User: An asparagine in a Trp-Asn-Asp motif marks the site on this target, a C-type lectin domain-containing protein.

The target sequence is ELLLHLAVLRLNKMITESGGKIFTSNGKYADFDATVEKCQEAGGSIATPRSPGENDAILHFVKTHNTYAYLGIKQSLIPGKFQFLNGAQLSYTNWYSNEPAGKGEEECVEMYTDGTWNDKRCNKNHLIVCQF

The starting nanobody is EVQLQESGGGLVQAGGSLRLSCAASGRTISNYEMGWFRQAPGKEREFVAEIELNGIFAYYADSVKGRFTISRDNAKNTVYLQMNSLKPEDTAVYYCAAEDRRGHEYSYWGQGTQVTVSS

Predicted starting complex, target first:
């Protein structure tokens, strides 16, 4: 029955998958903190790409909605250096050319419709994408 | 290059309303976040309002919340600032500005339009 539910979700393009992670969006928008909270309330976490495949899985929703999405990555204590929300060093990145370029003033990270990343202020309204 | 031209400024009594327009040319504004800033004599330019690409989300300085409304019409390549309940402290030159979709700062600016609110 679980496999049947997943098959229906896949058929309807409501989820994407990469390496055992499932990504989805509710089509709603929120700032960074609210996105983290909403994903946690749903039993998951904010979308956090750790490979090109995971990046592509998240990109599906960003492209479909023609917008930005916040990623589970924030500036460290060192301006201009970014890390996963748990503090771990980034092992995979997909920065747009010359990014990050916020000069320490943009602590959050967004994915653009080409799948590349910019640093950005955390108070914008972006598409909620969660991973499970 | 996008070029921006403001209009609609003028003299108005306190409590009155004005609608500013910002006409863009050279490029469509559909790929730009658009904003309004203002500068009173002897003061630094300050943020007034910003509207995102899709036209749904807008952000305002605390001093203008509830009184000013930013909007955009991508088909007319124009951004508007509706200013209601004007106060003498709103007197300033108002500038339209554009930020590239990937930008970290506003890179394109109009020449400004004067708004004077008399008491």
């Amino acid at each position: 029955e679980l496999l049947l539910h997943l098959a229906v979700l896949r058929l309807n393009k409501m989820i994407t998958e990469s390496g055992g992670k499932i990504f989805t969006s509710n089509g709603k928008y929120a700032d960074f903190d609210a996105t983290v909270e909403k994903c946690q309330e749903a039993g998951g976490s904010i979308a956090t790409p750790r490979s090109p495949g995971e990046n592509d899985a998240i990109l599906h929703f960003v492209k479909t909605h023609n917008t930005y999405a916040y990623l589970g990555i924030k500036q460290s204590l060192i301006p201009g250096k970014f890390q996963f929300l748990n503090g771990a060093q980034l092992s995979y990145t997909n920065w747009y050319s010359n990014e990050p370029a916020g000069k320490g003033e943009e602590e959050c990270v967004e994915m653009y419709t080409d799948g590349t990343w910019n640093d950005k202020r955390c108070n914008k309204n972006h598409l909620i994408v969660c991973q499970f | 290059e996008v070029q921006l031209q403001e209009s609609g400024g003028g003299l108005v009594q306190a409590g009155g309303s004005l609608r500013l327009s910002c006409a863009a040319s050279g490029r469509t504004i559909s790929n730009y976040e658009m904003g309004w800033f203002r500068q009173a004599p002897g003061k630094e330019r300050e943020f007034v309002a910003e509207i995102e690409l899709n036209g749904i989300f807008a952000y305002y300085a605390d001093s203008v919340k509830g009184r000013f409304t930013i909007s955009r019409d991508n088909a007319k390549n124009t951004v508007y600032l509706q200013m209601n309940s004007l106060k003498p402290e709103d007197t300033a030159v108002y500038y339209c500005a554009a930020e590239d979709r990937r930008g970290h700062e506003y890179s394109y600016w109009g020449q400004g339009t004067q708004v004077t609110v008399s008491s």

How should I read the comparisons?

Advisor: All structures and outcomes are computed, with none measured experimentally. Each variant changes the nanobody and is compared with the parent, the best design so far. Numbering is sequential along each chain.

User: Do p.Glu52Met, p.Tyr59Leu and p.Arg102Pro make this binder stickier?

Advisor: No, it is predicted to be less sticky, so the parent stays. Neither design settles convincingly on the target, leaving no contacts to explain why.

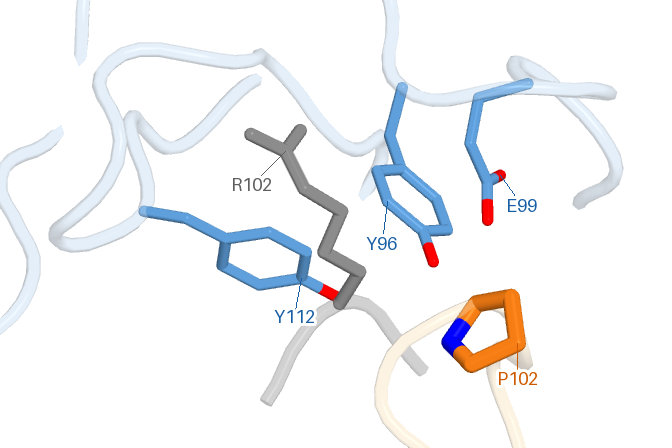
Binder change p.Arg102Pro near target Tyr96, Glu99 and Tyr112, with the parent overlaid on the variant's pose (old side chain gray, new orange, target residues blue). Dashes in these pictures mark polar contacts in a single prediction; some don't hold up in repeat predictions, and the text doesn't count them.

User: Could p.Glu52Met, p.Phe57Pro and p.Arg102Pro weaken the interaction?

Advisor: Unlikely; they are predicted to strengthen it, and all three carry forward. A defined pose appears. In CDR2, Met52 rests against target Tyr29 and Tyr68, and the Pro57 backbone hydrogen-bonds to target Asn125. In CDR3, Pro102 meets target Tyr96. Nonpolar side chains plausibly suit these rings.

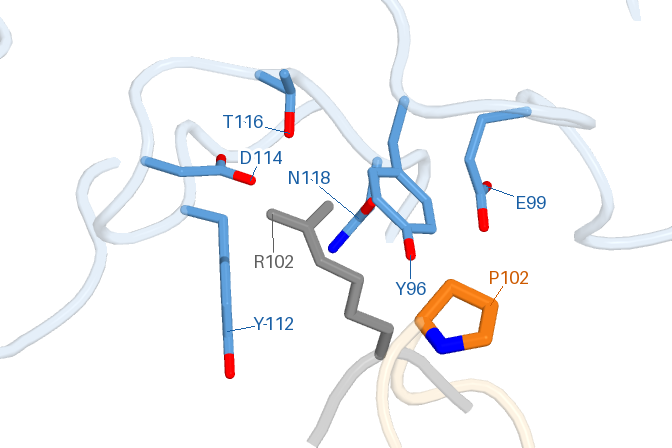
Binder change p.Arg102Pro near target Tyr96, Tyr112 and Asn118.

User: Should I expect p.Tyr59Leu and p.Glu99Leu to leave binding intact, or change it?

Advisor: Change it, for the better, in the prediction; both are kept. Leu59 nestles against target Asn123, which tyrosine only grazed, while binder position 99 still just brushes target Lys120. Binder Met52 trades target Tyr29 for His126, and binder Asn54 gains target Thr67. Neither change can be credited alone.

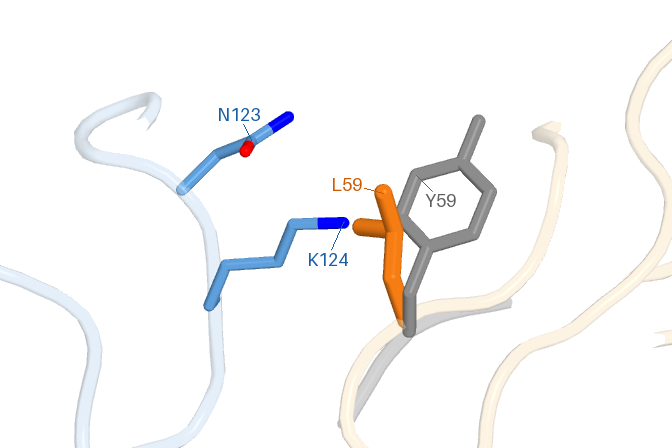
Binder change p.Tyr59Leu near target Asn123 and Lys124.

User: What do p.Leu59Trp, p.Pro102Val and p.His104Thr do to binding?

Advisor: They sharply weaken predicted binding, and no reliable pose remains. In the parent, His104 in CDR3 hydrogen-bonds to target Glu99, Glu106, Asn118 and Asp119. Threonine may be too short for that network, though the other changes could also contribute.

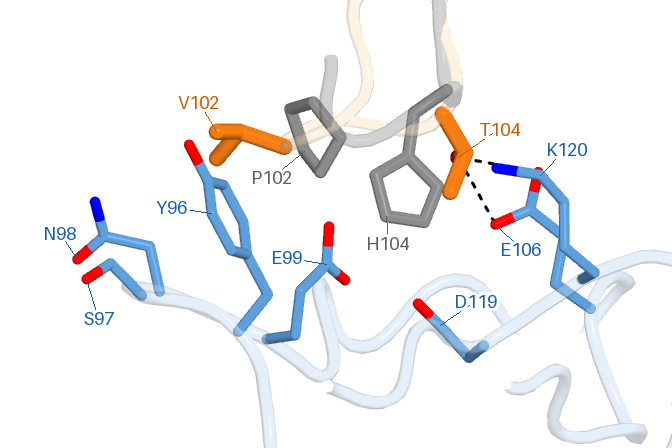
Binder changes p.His104Thr and p.Pro102Val near target Tyr96, Glu99, Glu106 and Asp119.

User: Is it true that p.Met52Ile, p.Pro57Phe and p.His104Arg leave binding unaffected?

Advisor: No, predicted binding drops steeply and the pose becomes uncertain. Arginine might seem suited to the acidic patch around binder His104, but its shape differs. The Met52 and Pro57 contacts are disturbed too, so the cause is unresolved.

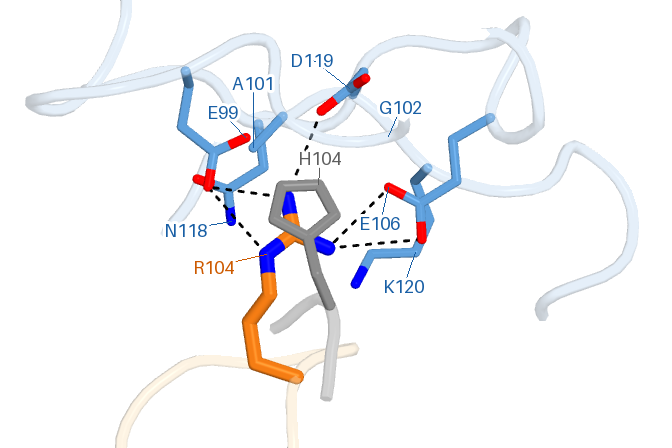
Binder change p.His104Arg near target Glu99, Glu106 and Asp119.

User: What is the net effect of p.Pro57Phe and p.Pro102Arg?

Advisor: A large predicted loss, without a dependable pose. In the parent, the Pro57 backbone bonds to target Asn125, and the Pro102 backbone to target Tyr112 and Asn118. Proline restricts backbone motion, so one or both may hold a loop in position.

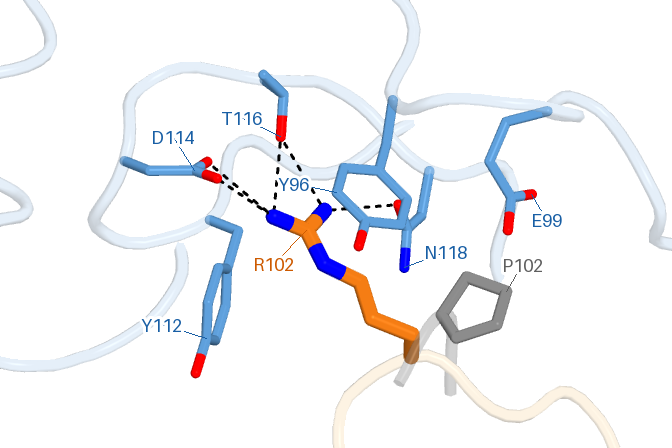
Binder change p.Pro102Arg near target Tyr96, Tyr112 and Asn118.

User: Do p.Met52Arg, p.Leu59Trp and p.Pro102Tyr make the binder stickier?

Advisor: No, the modelled variant is far less sticky and has no clear placement. All three side chains grow where the parent already packs, including Met52 against target Tyr68 and His126. Crowding is one possible explanation.

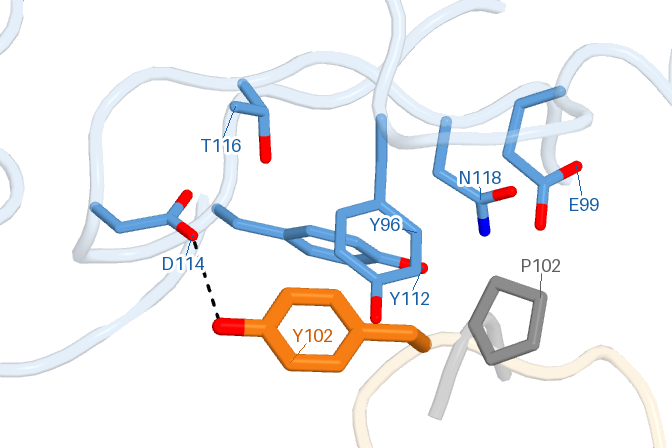
Binder change p.Pro102Tyr near target Tyr96, Glu99 and Tyr112.

User: Could p.Ala58Tyr, p.Arg101Thr and p.His104Phe weaken the interaction?

Advisor: Yes, they are predicted to weaken it greatly, leaving the pose undefined. Threonine cannot reproduce Arg101's salt bridge to target Asp114, and phenylalanine lacks His104's hydrogen-bonding nitrogens. Binder Ala58 pairs with target Asn125 backbone to backbone, so tyrosine's role is less clear.

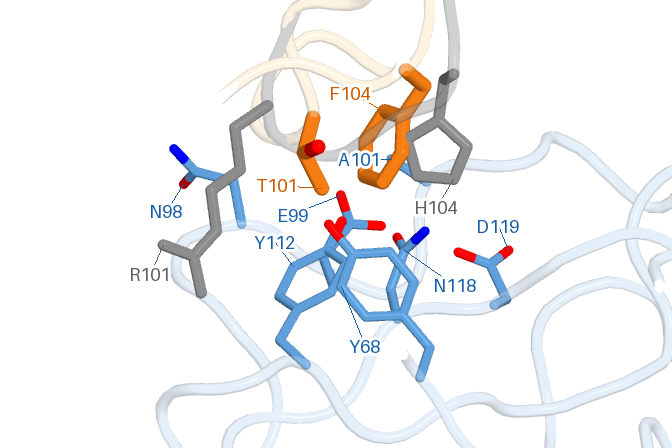
Binder changes p.His104Phe and p.Arg101Thr near target Glu99, Tyr112 and Asp119, with the variant overlaid on the parent's pose.

User: Should I expect p.Leu59Phe to leave binding intact, or change it?

Advisor: Change it, for the worse, according to the prediction. Both side chains lie against target Asn123, so the contacts do not explain the loss. This CDR2 position may fit leucine better than an aromatic ring.

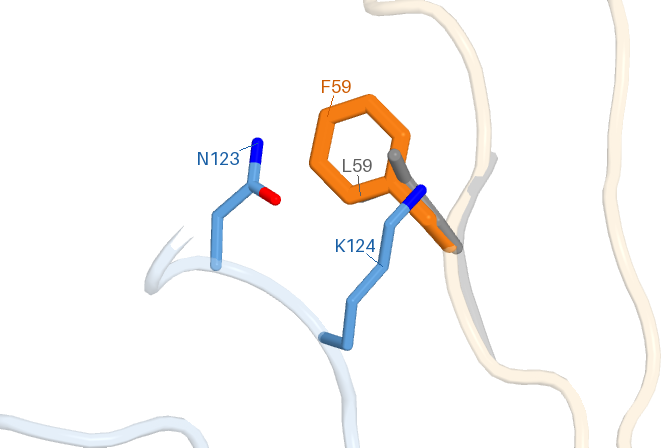
Binder change p.Leu59Phe near target Asn123 and Lys124.

User: What do p.Leu59Lys, p.Arg101Tyr and p.Gly103Arg do to binding?

Advisor: They greatly weaken computed binding. Binder Tyr101 gains packing on target Tyr68 and Asn118 and hydrogen bonds to target Thr116 and Trp117, but loses the Asp114 salt bridge. Binder Arg103 gives up glycine's backbone bond to target Lys120, and Lys59 only skims target Asn123. The new contacts apparently cannot compensate.

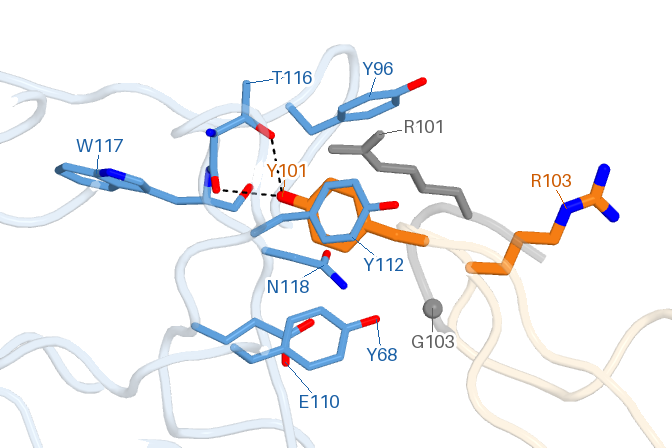
Binder changes p.Arg101Tyr and p.Gly103Arg near target Tyr68, Tyr96, Tyr112 and Thr116.

User: Is it true that p.Glu33Asp leaves binding unaffected?

Advisor: No, predicted binding rises, and this variant becomes the parent. The shorter CDR1 acid keeps its hydrogen bond and packing with target Tyr68. It gives up a salt bridge to target Lys120 but no longer crowds target Glu110, so relief of repulsion may outweigh that loss. Binder Leu53 also gains target Asn66, Met52 returns from target His126 to Tyr29, and Asn54 leaves target Thr67.

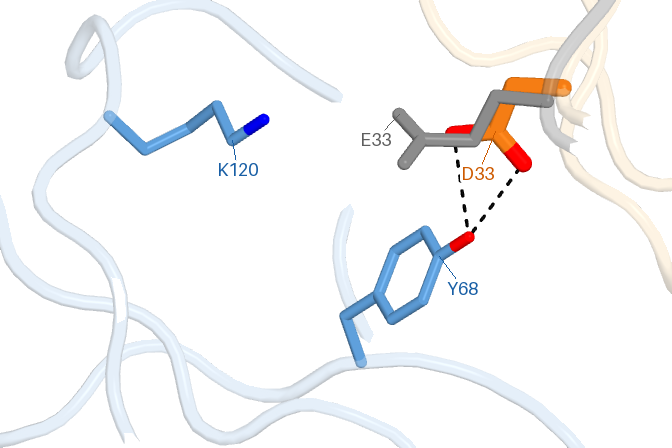
Binder change p.Glu33Asp near target Tyr68 and Lys120.

User: What is the net effect of p.Asn54Leu and p.Pro102Arg?

Advisor: A large loss in predicted binding. Leucine cannot make Asn54's hydrogen bonds to target Tyr29 and the His65 backbone, and it keeps no lasting contact. Binder Arg102 lies against target Tyr96 and Tyr112, but the pose shifts and binder Asp33 loses target Tyr68. Either change could be responsible.

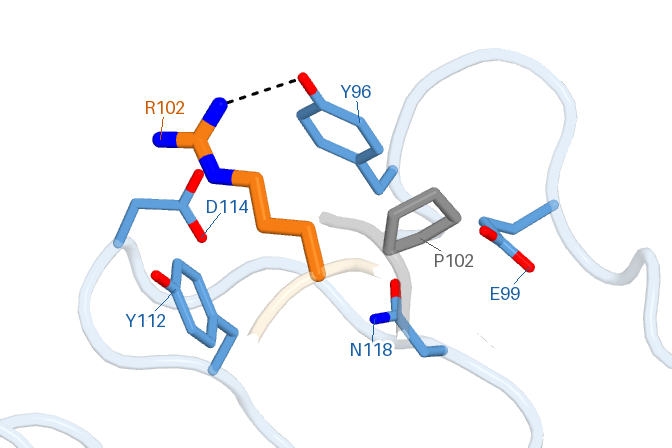
Binder change p.Pro102Arg near target Tyr96, Tyr112 and Asp114.

User: Do p.Leu59Phe and p.Arg101Ser make the binder stickier?

Advisor: No, it is predicted to be less sticky. Arg101 packs against target Tyr96 and Tyr112 and bonds to Asp114 and Thr116, whereas serine scarcely reaches Tyr96. Phe59 still meets target Asn123 but was unfavorable alone, so serine's share is uncertain.

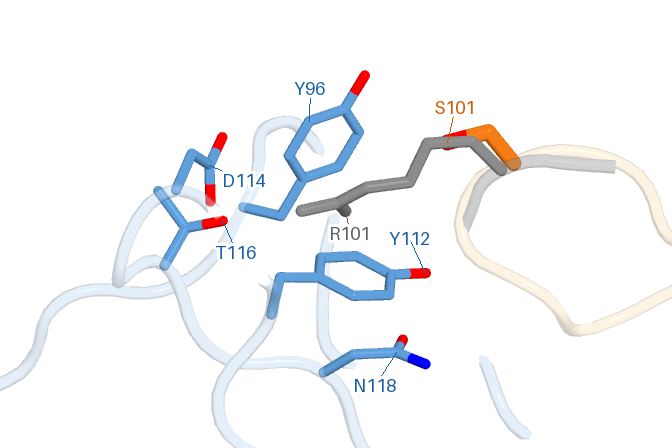
Binder change p.Arg101Ser near target Tyr96, Tyr112, Asp114 and Thr116.

User: Could p.Pro57Thr weaken the interaction?

Advisor: Yes, it is expected to weaken it severely, with no trustworthy pose left. Threonine could in principle make the same backbone bond to target Asn125, so proline probably matters by shaping CDR2. That also fits the Phe57 designs, none of which settles on the target.

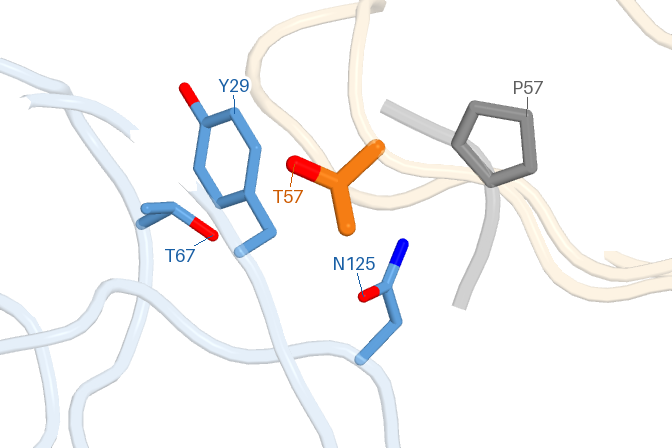
Binder change p.Pro57Thr near target Tyr29, Thr67 and Asn125.

User: Should I expect p.Asn54Asp to leave binding intact, or change it?

Advisor: Change it, much for the worse, in the prediction. Aspartate keeps the hydrogen bond to target Tyr29 and adds one to Thr67, but loses the His65 backbone bond and Asn66 packing. Asparagine's amide can donate to a backbone carbonyl, which neither charged aspartate nor leucine can do; that may be the difference.

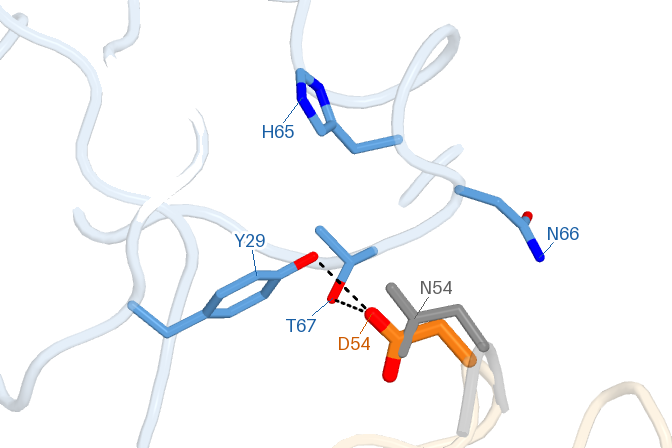
Binder change p.Asn54Asp near target Tyr29, His65, Asn66 and Thr67.

User: What do p.Asp33Asn, p.Ile56Leu and p.Leu99Ile do to binding?

Advisor: They weaken predicted binding drastically, and the pose becomes unreliable. In the parent, Asp33 bonds to target Tyr68, Ile56 leans on target Tyr29, and Leu99 only grazes target Lys124. Lost charge or altered branching may matter, but the contacts cannot say which.

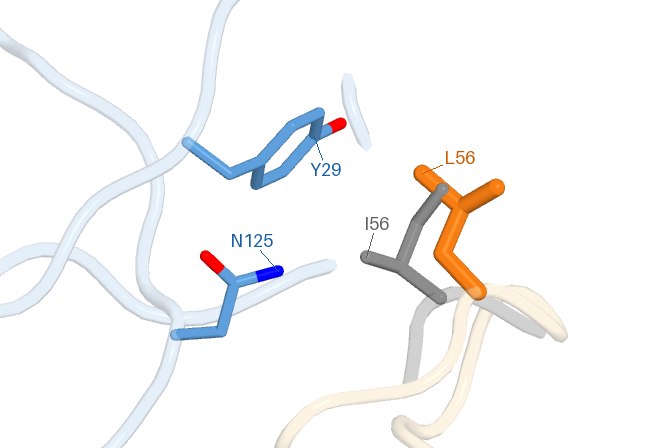
Binder change p.Ile56Leu near target Tyr29 and Asn125.

User: Which design is best overall?

Advisor: The one carrying p.Glu33Asp, p.Glu52Met, p.Phe57Pro, p.Tyr59Leu, p.Glu99Leu and p.Arg102Pro. It has a well-defined modelled interface and is predicted to bind far better than the start.

Its sequence is EVQLQESGGGLVQAGGSLRLSCAASGRTISNYDMGWFRQAPGKEREFVAEIMLNGIPALYADSVKGRFTISRDNAKNTVYLQMNSLKPEDTAVYYCAALDRPGHEYSYWGQGTQVTVSS

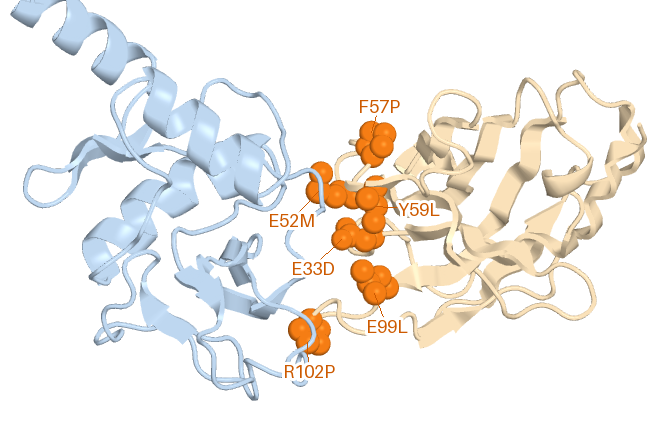
The final complex, with the target pale blue, the binder pale orange and side chains that differ from the start as orange spheres.

User: What does this target want from a binder?

Advisor: The predictions favor nonpolar Met52, Leu53 and Ile56 around target Tyr29 and Tyr68, with a short acid at binder position 33 bonding to Tyr68. They favor an amide at 54, proline at 57 and leucine at 59, each supported by a single-change comparison. The backbones of binder Pro57 and Ala58 engage target Asn125, and binder Glu50 pairs with target Lys124.

In CDR3, they favor Arg101 reaching target Asp114, compact Pro102 on target Tyr96, Gly103 bonding to target Lys120, and His104 bonding to target Glu99 and Glu106, though this evidence comes from combined changes. They disfavor replacing either proline, putting an aromatic ring at 59, removing the donor at 54, or extending an acid toward target Glu110.